The target is a bacterial DUF5666 domain-containing protein.

Target sequence: MNGKENFKVLTAEVISVSEHPGAAHTIEIKTKGFIGYKNDSLTIDPRCTFYKDDKQPKTIGIVKPGDTIKATYIIHKGIKVAFNIIVMPVRAN

Starting binder sequence: SEEAIQRLVDASARESFALGGSDDATARVLNQVAEELKRAGLPAFSVVNNVHTRVPLRLIELEEEAAQ

Predicted starting complex, target first:
């Protein structure tokens, strides 16, 4: 195995969350494309960590449609596999 | 040592924060921390835990400090 660490980060809006008991959960997201938005999917690694606005570890249950998340992931066989998700605070101007 | 790891995480998170915390800056920091811990001989599970927990938590702390 000659793999280098290849963590990537994205910021995206959550479309939906699909929880599957006994299987990998997924989060459907939209990101900015060249024209408009692109749909994409994050597959949630069982070890994925979730945080919001404090240092308390959370679960996938804090992720709701419409939230903005910052996800840390790798690409494995063409699939984005997430290992950390931070639900971003909404900032008013 | 544990203190050396903490200093690496703190310095790396501050670097990302100083660059505005962009997705590219954050990714660079995460990969840098992972490489340094691997060079220090830590096993893969320990490298992953440090990268997936310590760095994100430190970034949250820095954002909280900036908001006060």
């Amino acid at each position: 195995m000659n793999g280098k660490e290849n963590f990537k980060v994205l910021t995206a809006e959550v479309i939906s969350v699909s929880e599957h008991p006994g299987a990998a959960h997924t989060i459907e997201i939209k990101t900015k494309g060249f024209i408009g938005y692109k749909n994409d999917s994050l597959t949630i690694d069982p070890r994925c960590t979730f945080y919001k606005d404090d240092k308390q570890p959370k679960t996938i249950g804090i992720v709701k449609p419409g939230d903005t998340i910052k996800a840390t992931y790798i690409i494995h066989k063409g699939i984005k596999v997430a290992f950390n998700i931070i639900v971003m605070p909404v900032r008013a101007n | 040592s544990e203190e050396a790891i903490q200093r690496l995480v703190d310095a790396s998170a501050r670097e990302s924060f100083a660059l505005g915390g962009s997705d590219d800056a954050t990714a660079r920091v995460l990969n840098q921390v992972a490489e340094e811990l691997k060079r220090a001989g830590l096993p893969a599970f320990s490298v992953v835990n440090n990268v997936h927990t310590r760095v994100p938590l430190r970034l949250i702390e820095l954002e909280e400090e900036a908001a006060q």

All structures and binding outcomes here are computational estimates, and none has been measured.

What does H52->F, in the binder's third helix, do to the starting design? The change is predicted to be neutral, so the start remains the reference. Histidine packs against target F7 and F83 and hydrogen-bonds to the backbone of T49 and N84. Phenylalanine cannot make those bonds and lies against target F7 and T72. As the binder shifts, its A34, F45 and T53 gain packing while its G21 and L30 lose contacts, and these may roughly cancel.

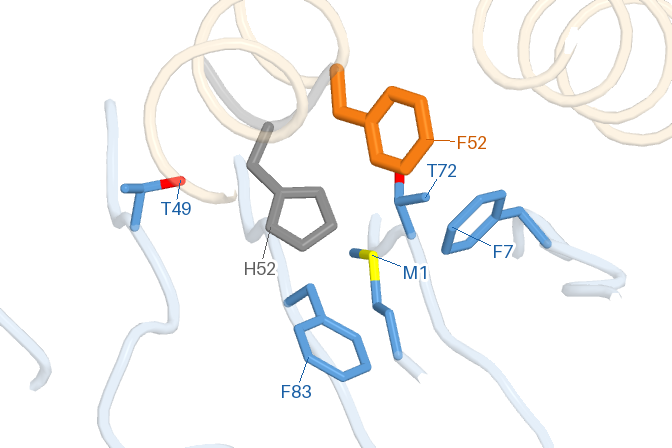
H52->F near target F7, T49, T72 and F83, with the old side chain in gray, the new one in orange and target residues in blue. Only one of the repeated predictions is pictured each time, with dashes for its possible hydrogen bonds; the discussion ignores those that don't recur across predictions.

How does P43->S, in a binder loop, compare? Predicted affinity falls. Neither residue touches the target steadily, so contacts do not explain the result. Proline's rigid ring may help hold the turn leading into the third helix.

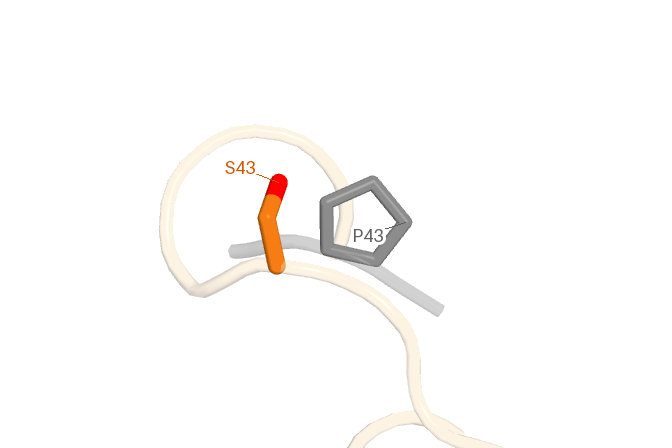
P43->S, with no target residue close enough to be drawn.

What follows from N31->R in the second helix? Predicted binding is weaker. Asparagine rests on target F7 and hydrogen-bonds to its backbone, whereas the arginine variant cannot be placed reliably. A short amide probably suits this close approach to the target's main chain better than a long, charged side chain.

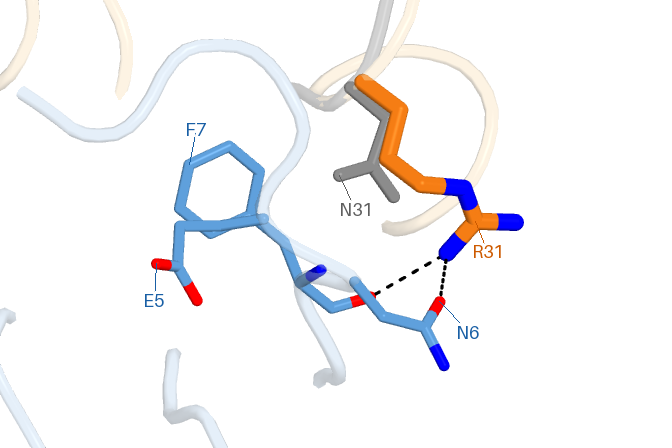
N31->R beside target E5, N6 and F7.

How does the binder respond to I60->E in the third helix? It is predicted to bind far more weakly. Isoleucine packs against target Y51 and D54, and glutamate leaves the binding arrangement uncertain. Losing nonpolar cover for the tyrosine while bringing a negative charge toward an aspartate is a plausible cause.

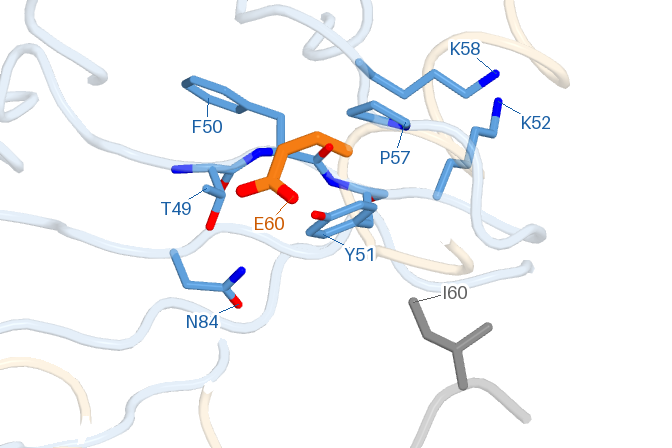
I60->E, laid onto the earlier design's pose, near target F50, Y51, K52 and N84.

What is the effect of D23->I in the second helix? The change is strongly disfavored by the calculation. Aspartate lies against target V9 and L10 and hydrogen-bonds to both the backbone and side chain of T11. With isoleucine, no dependable complex emerges. The carboxylate seems to anchor the binder on this strand, a role that a hydrocarbon cannot fill.

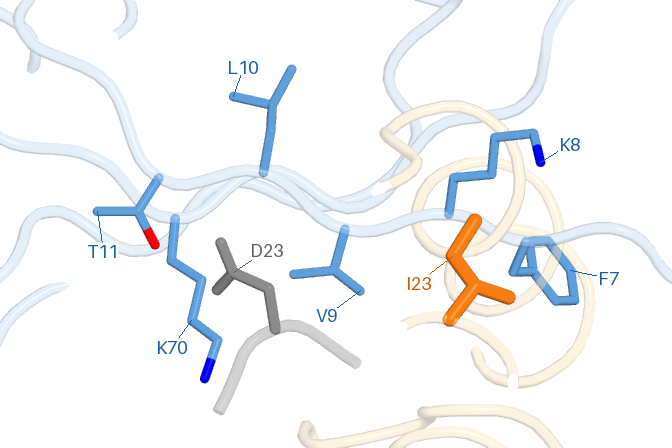
D23->I, laid onto the earlier design's pose, by target V9, L10 and T11.

Staying in the second helix, what about L30->V? Predicted affinity falls sharply. Leucine reaches target F7 and T72, while the valine variant has no well-defined position on the target. Both residues are hydrophobic, but valine is shorter and less suited to a helix, so it may leave a gap or unsettle the local structure.

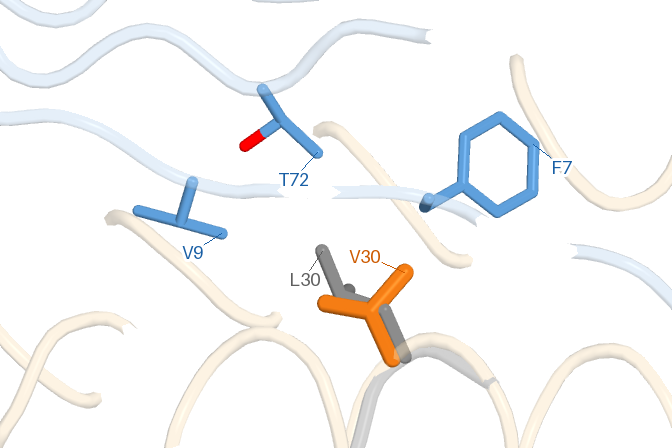
L30->V with target F7, V9 and T72.

What happens with D23->N? This step is predicted to be severely deleterious. The aspartate's hydrogen bonds to target T11 again give way to an uncertain complex. Asparagine has nearly the same shape, but is neutral and replaces an acceptor oxygen with a donor group. Together with the isoleucine result, this suggests that the site needs the carboxylate itself.

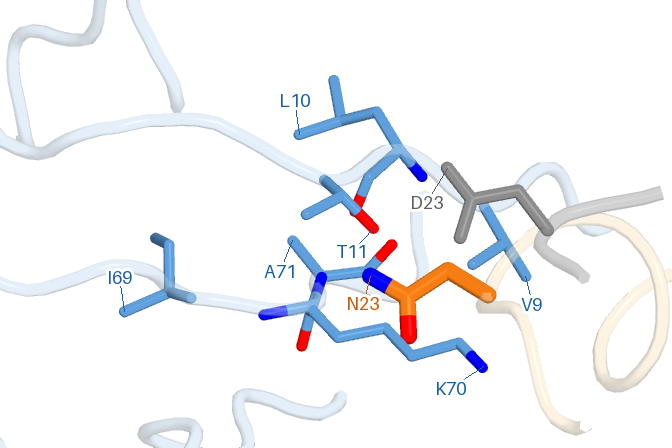
D23->N, laid onto the earlier design's pose, near target V9, L10, T11 and K70.

How does P56->D fare in the third helix? Predicted binding is much stronger, and this design becomes the reference. Proline merely packs against target N84. Aspartate forms a salt bridge with target K70, hydrogen-bonds to T72 and N84, and touches I86. A lysine flanked by hydrogen-bond donors is a natural setting for a carboxylate, and removing a proline may also relax the helix.

The binder shifts as well. Its A34 meets target F7, its F45 meets F83, and its N49 bonds to the F83 backbone. Meanwhile, binder L30 and V51 leave target F7, and the backbone hydrogen bond between binder G21 and target K70 is lost. The predicted gain may owe something to this whole rearrangement.

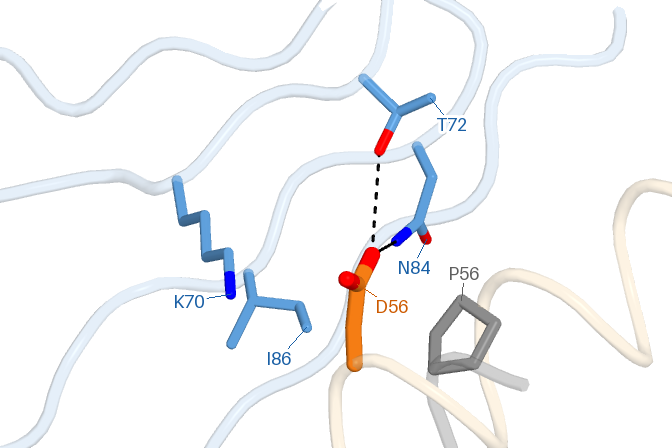
P56->D among target K70, T72, N84 and I86.

With D56 carried forward, what does N49->D do in the same helix? Predicted affinity drops steeply. Asparagine hydrogen-bonds to target T49 and the F83 backbone, but aspartate keeps no steady contact. Nearby packing also changes, with binder F45 gaining and A34 losing contact with target F7. The amide's ability to donate hydrogen bonds, which aspartate lacks, probably matters here.

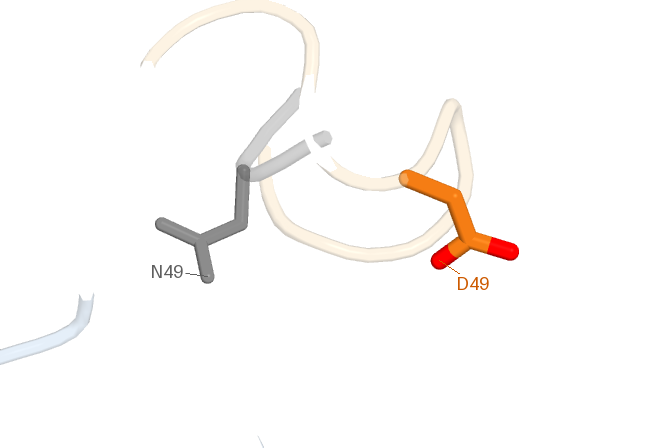
N49->D, with the old binder laid onto the new pose and no target residue close enough to be drawn.

Farther along that helix, what comes of E61->D? The variant is predicted to bind much more weakly. Glutamate packs along target K55 and forms a salt bridge with it, whereas aspartate yields no reliable placement. The charge is unchanged, so the likely causes are shorter reach and aspartate's lower preference for helices.

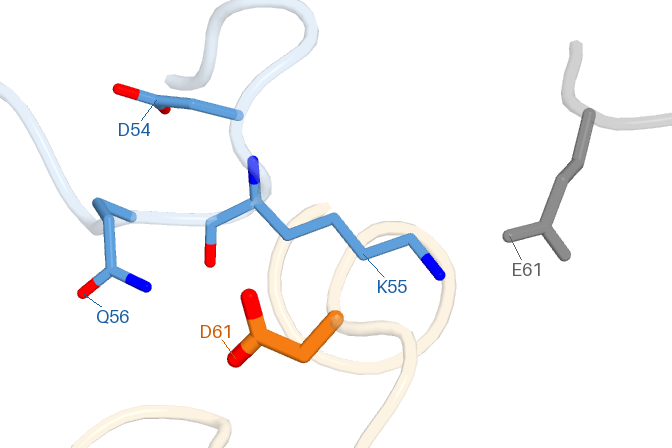
E61->D, laid onto the earlier design's pose, beside target D54, K55 and Q56.

What does V51->A do in the third helix? It is predicted to be beneficial, and the design carrying A51 and D56 becomes the reference. Neither the valine, in the current arrangement, nor the alanine has a steady target contact. Elsewhere, binder T53 stops packing against target N84, which does not explain a gain. Alanine may simply form a better helix than the branched valine.

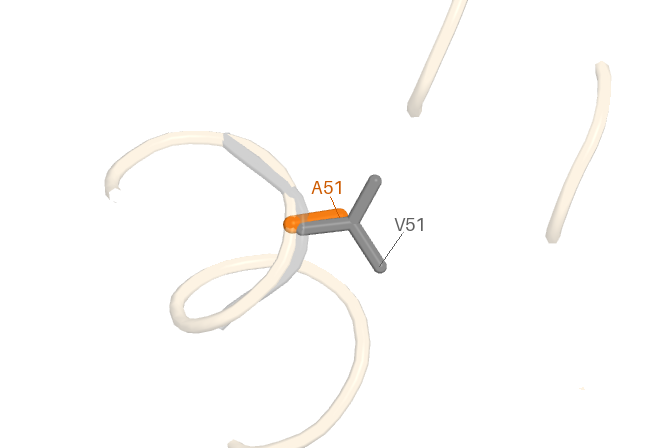
V51->A, with no target residue near enough to be shown.

How does A44->P, in the loop before that helix, turn out? The calculation disfavors it heavily. Alanine has no steady contact to lose, yet the proline variant cannot be positioned with confidence. A second proline directly after binder P43 may restrict the backbone enough to misalign the helix that follows.

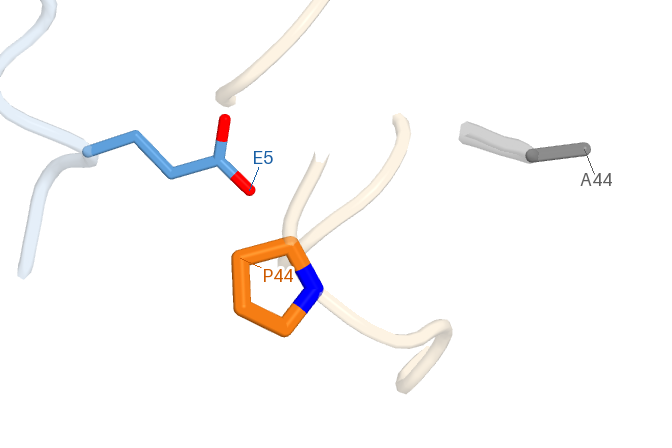
A44->P, laid onto the earlier design's pose, near target E5.

Back in the second helix, what is the result of A27->W? Predicted binding is far weaker. Alanine's methyl group sits against target K8 and V9, and with tryptophan the complex becomes uncertain. The helix probably runs too close to this strand to admit a bulky ring.

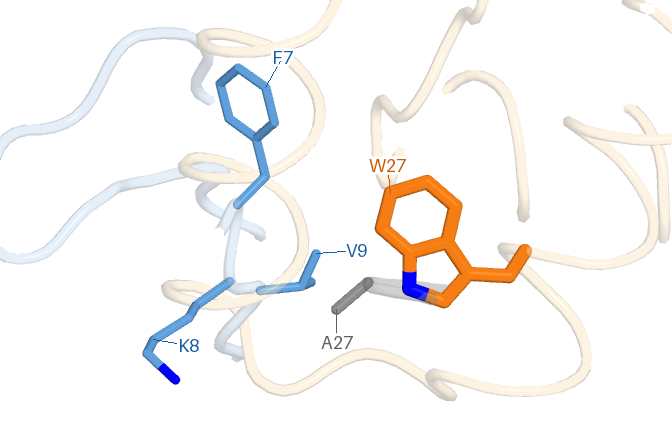
A27->W, laid onto the earlier design's pose, by target F7, K8 and V9.

What does the calculation make of L59->N in the third helix? Predicted affinity falls by a wide margin. Leucine only grazes target K70, so direct contact hardly explains why the asparagine variant lacks a reliable placement. Leucine may instead support the binder's own fold, which a polar residue with little preference for helices would do poorly.

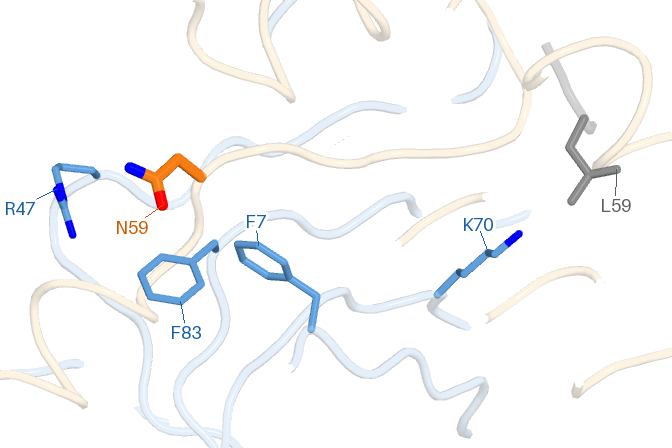
L59->N, laid onto the earlier design's pose, with target F7, R47, K70 and F83.

How much does E35->A matter in the second helix? It is predicted to be highly deleterious. Glutamate packs against target K4, and the alanine variant has no clear binding arrangement. Although no salt bridge is modelled there, both the long side chain and its negative charge may help it sit beside the lysine.

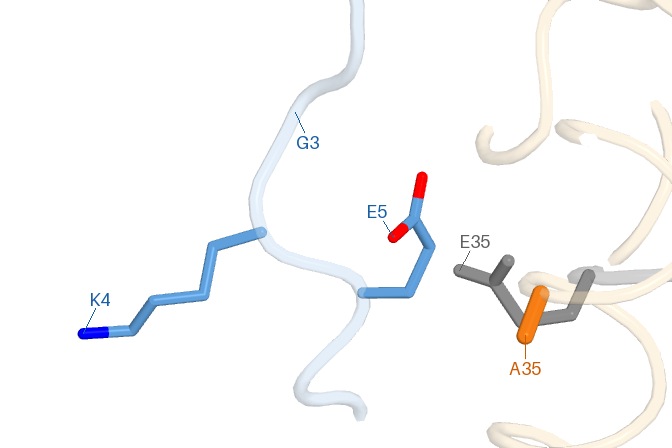
E35->A next to target G3, K4 and E5.

Returning to the third helix, what about N49->S? The binder is predicted to bind far more weakly. In the reference, asparagine bonds to target T49 and the F83 backbone and also packs on F83; with serine, the complex is poorly defined. Serine can donate a hydrogen bond but is shorter, while aspartate has the length but no donor. The site appears to need both.

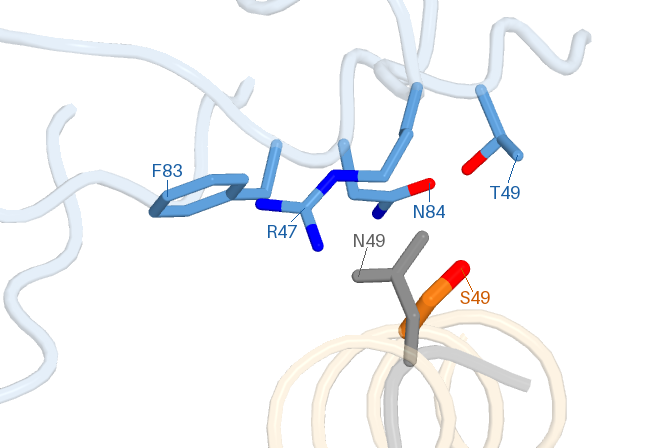
N49->S, laid onto the earlier design's pose, near target R47, T49, F83 and N84.

What follows from L57->V in that helix? Predicted affinity falls greatly. Leucine packs against target Y51, K55 and I86, whereas valine holds no steady contact. The binder shifts and picks up other contacts, but its N49 loses the hydrogen bond to target T49, its D56 loses the one to T72, and its H52 leaves F7. Leucine's reach seems to keep the whole helix seated.

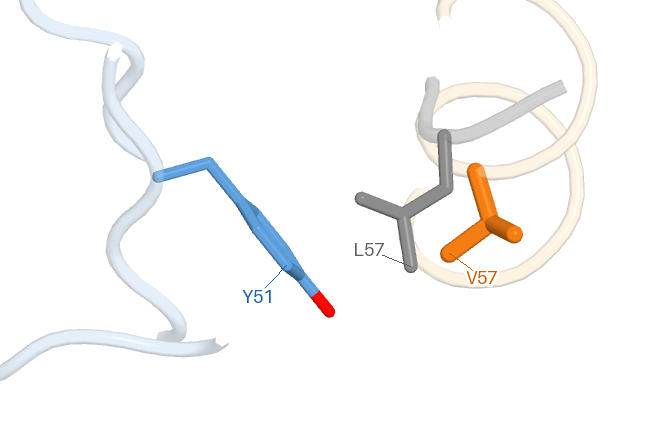
L57->V near target Y51, with the old binder laid onto the new pose.

How does F45->M, at the start of the third helix, compare with the reference? It is disfavored by the calculation. Phenylalanine packs against target R47 and F83, and methionine keeps both while adding F7. Other contacts appear too, but binder N49 and D56 lose their hydrogen bonds to target T49 and T72, respectively. A flat, rigid ring may position the helix better than a flexible chain, even one that touches more of the target.

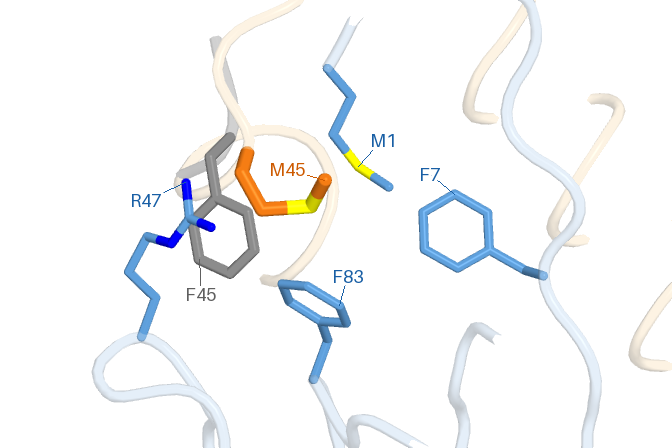
F45->M among target M1, F7, R47 and F83.

The best design overall carries P56->D and V51->A. It is predicted to bind much more tightly than the start, with a confidently modelled interface.

Final binder sequence: SEEAIQRLVDASARESFALGGSDDATARVLNQVAEELKRAGLPAFSVVNNAHTRVDLRLIELEEEAAQ

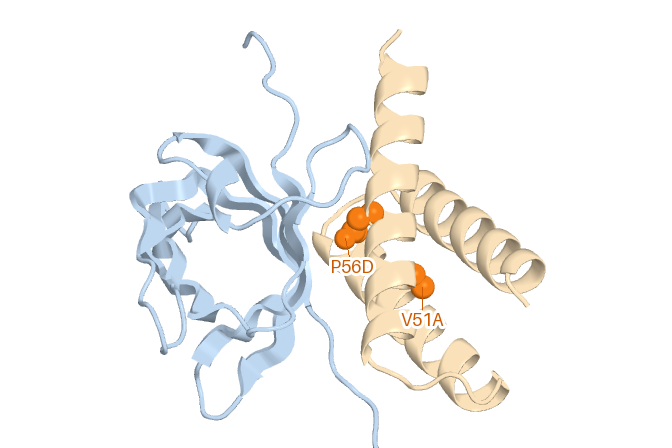
The final complex, with the target in pale blue, the binder in pale orange and the side chains changed from the start as orange spheres.

For this target, the predictions favor two binder helices with closely fitted side chains. The second helix follows the target from K4 to T11. It needs aspartate at binder position 23 for target T11, a small residue at 27 against K8 and V9, and leucine at 30 against T72. Asparagine at 31 suits the target's F7 backbone, and glutamate at 35 suits K4.

On the third helix, the predictions favor aspartate at binder position 56, facing target K70, T72 and N84, and asparagine at 49, bonding to T49 and the F83 backbone. They prefer an aromatic ring at 45 against target R47 and F83, leucine at 57 against Y51, K55 and I86, and glutamate at 61 for K55. Isoleucine at 60, which ends up on target I86 and M88, is preferred to an acid, while position 52 accepted either histidine or phenylalanine in the starting design.

With little or no target contact, binder P43, A44, A51 and L59 are also favored, probably because they support the fold. The predictions argue against bulk at position 27, proline at 44, exchanging acid and amide at 23 or 49, and shortening the side chains at 30, 35, 49, 57 or 61, even when the replacement looks chemically conservative.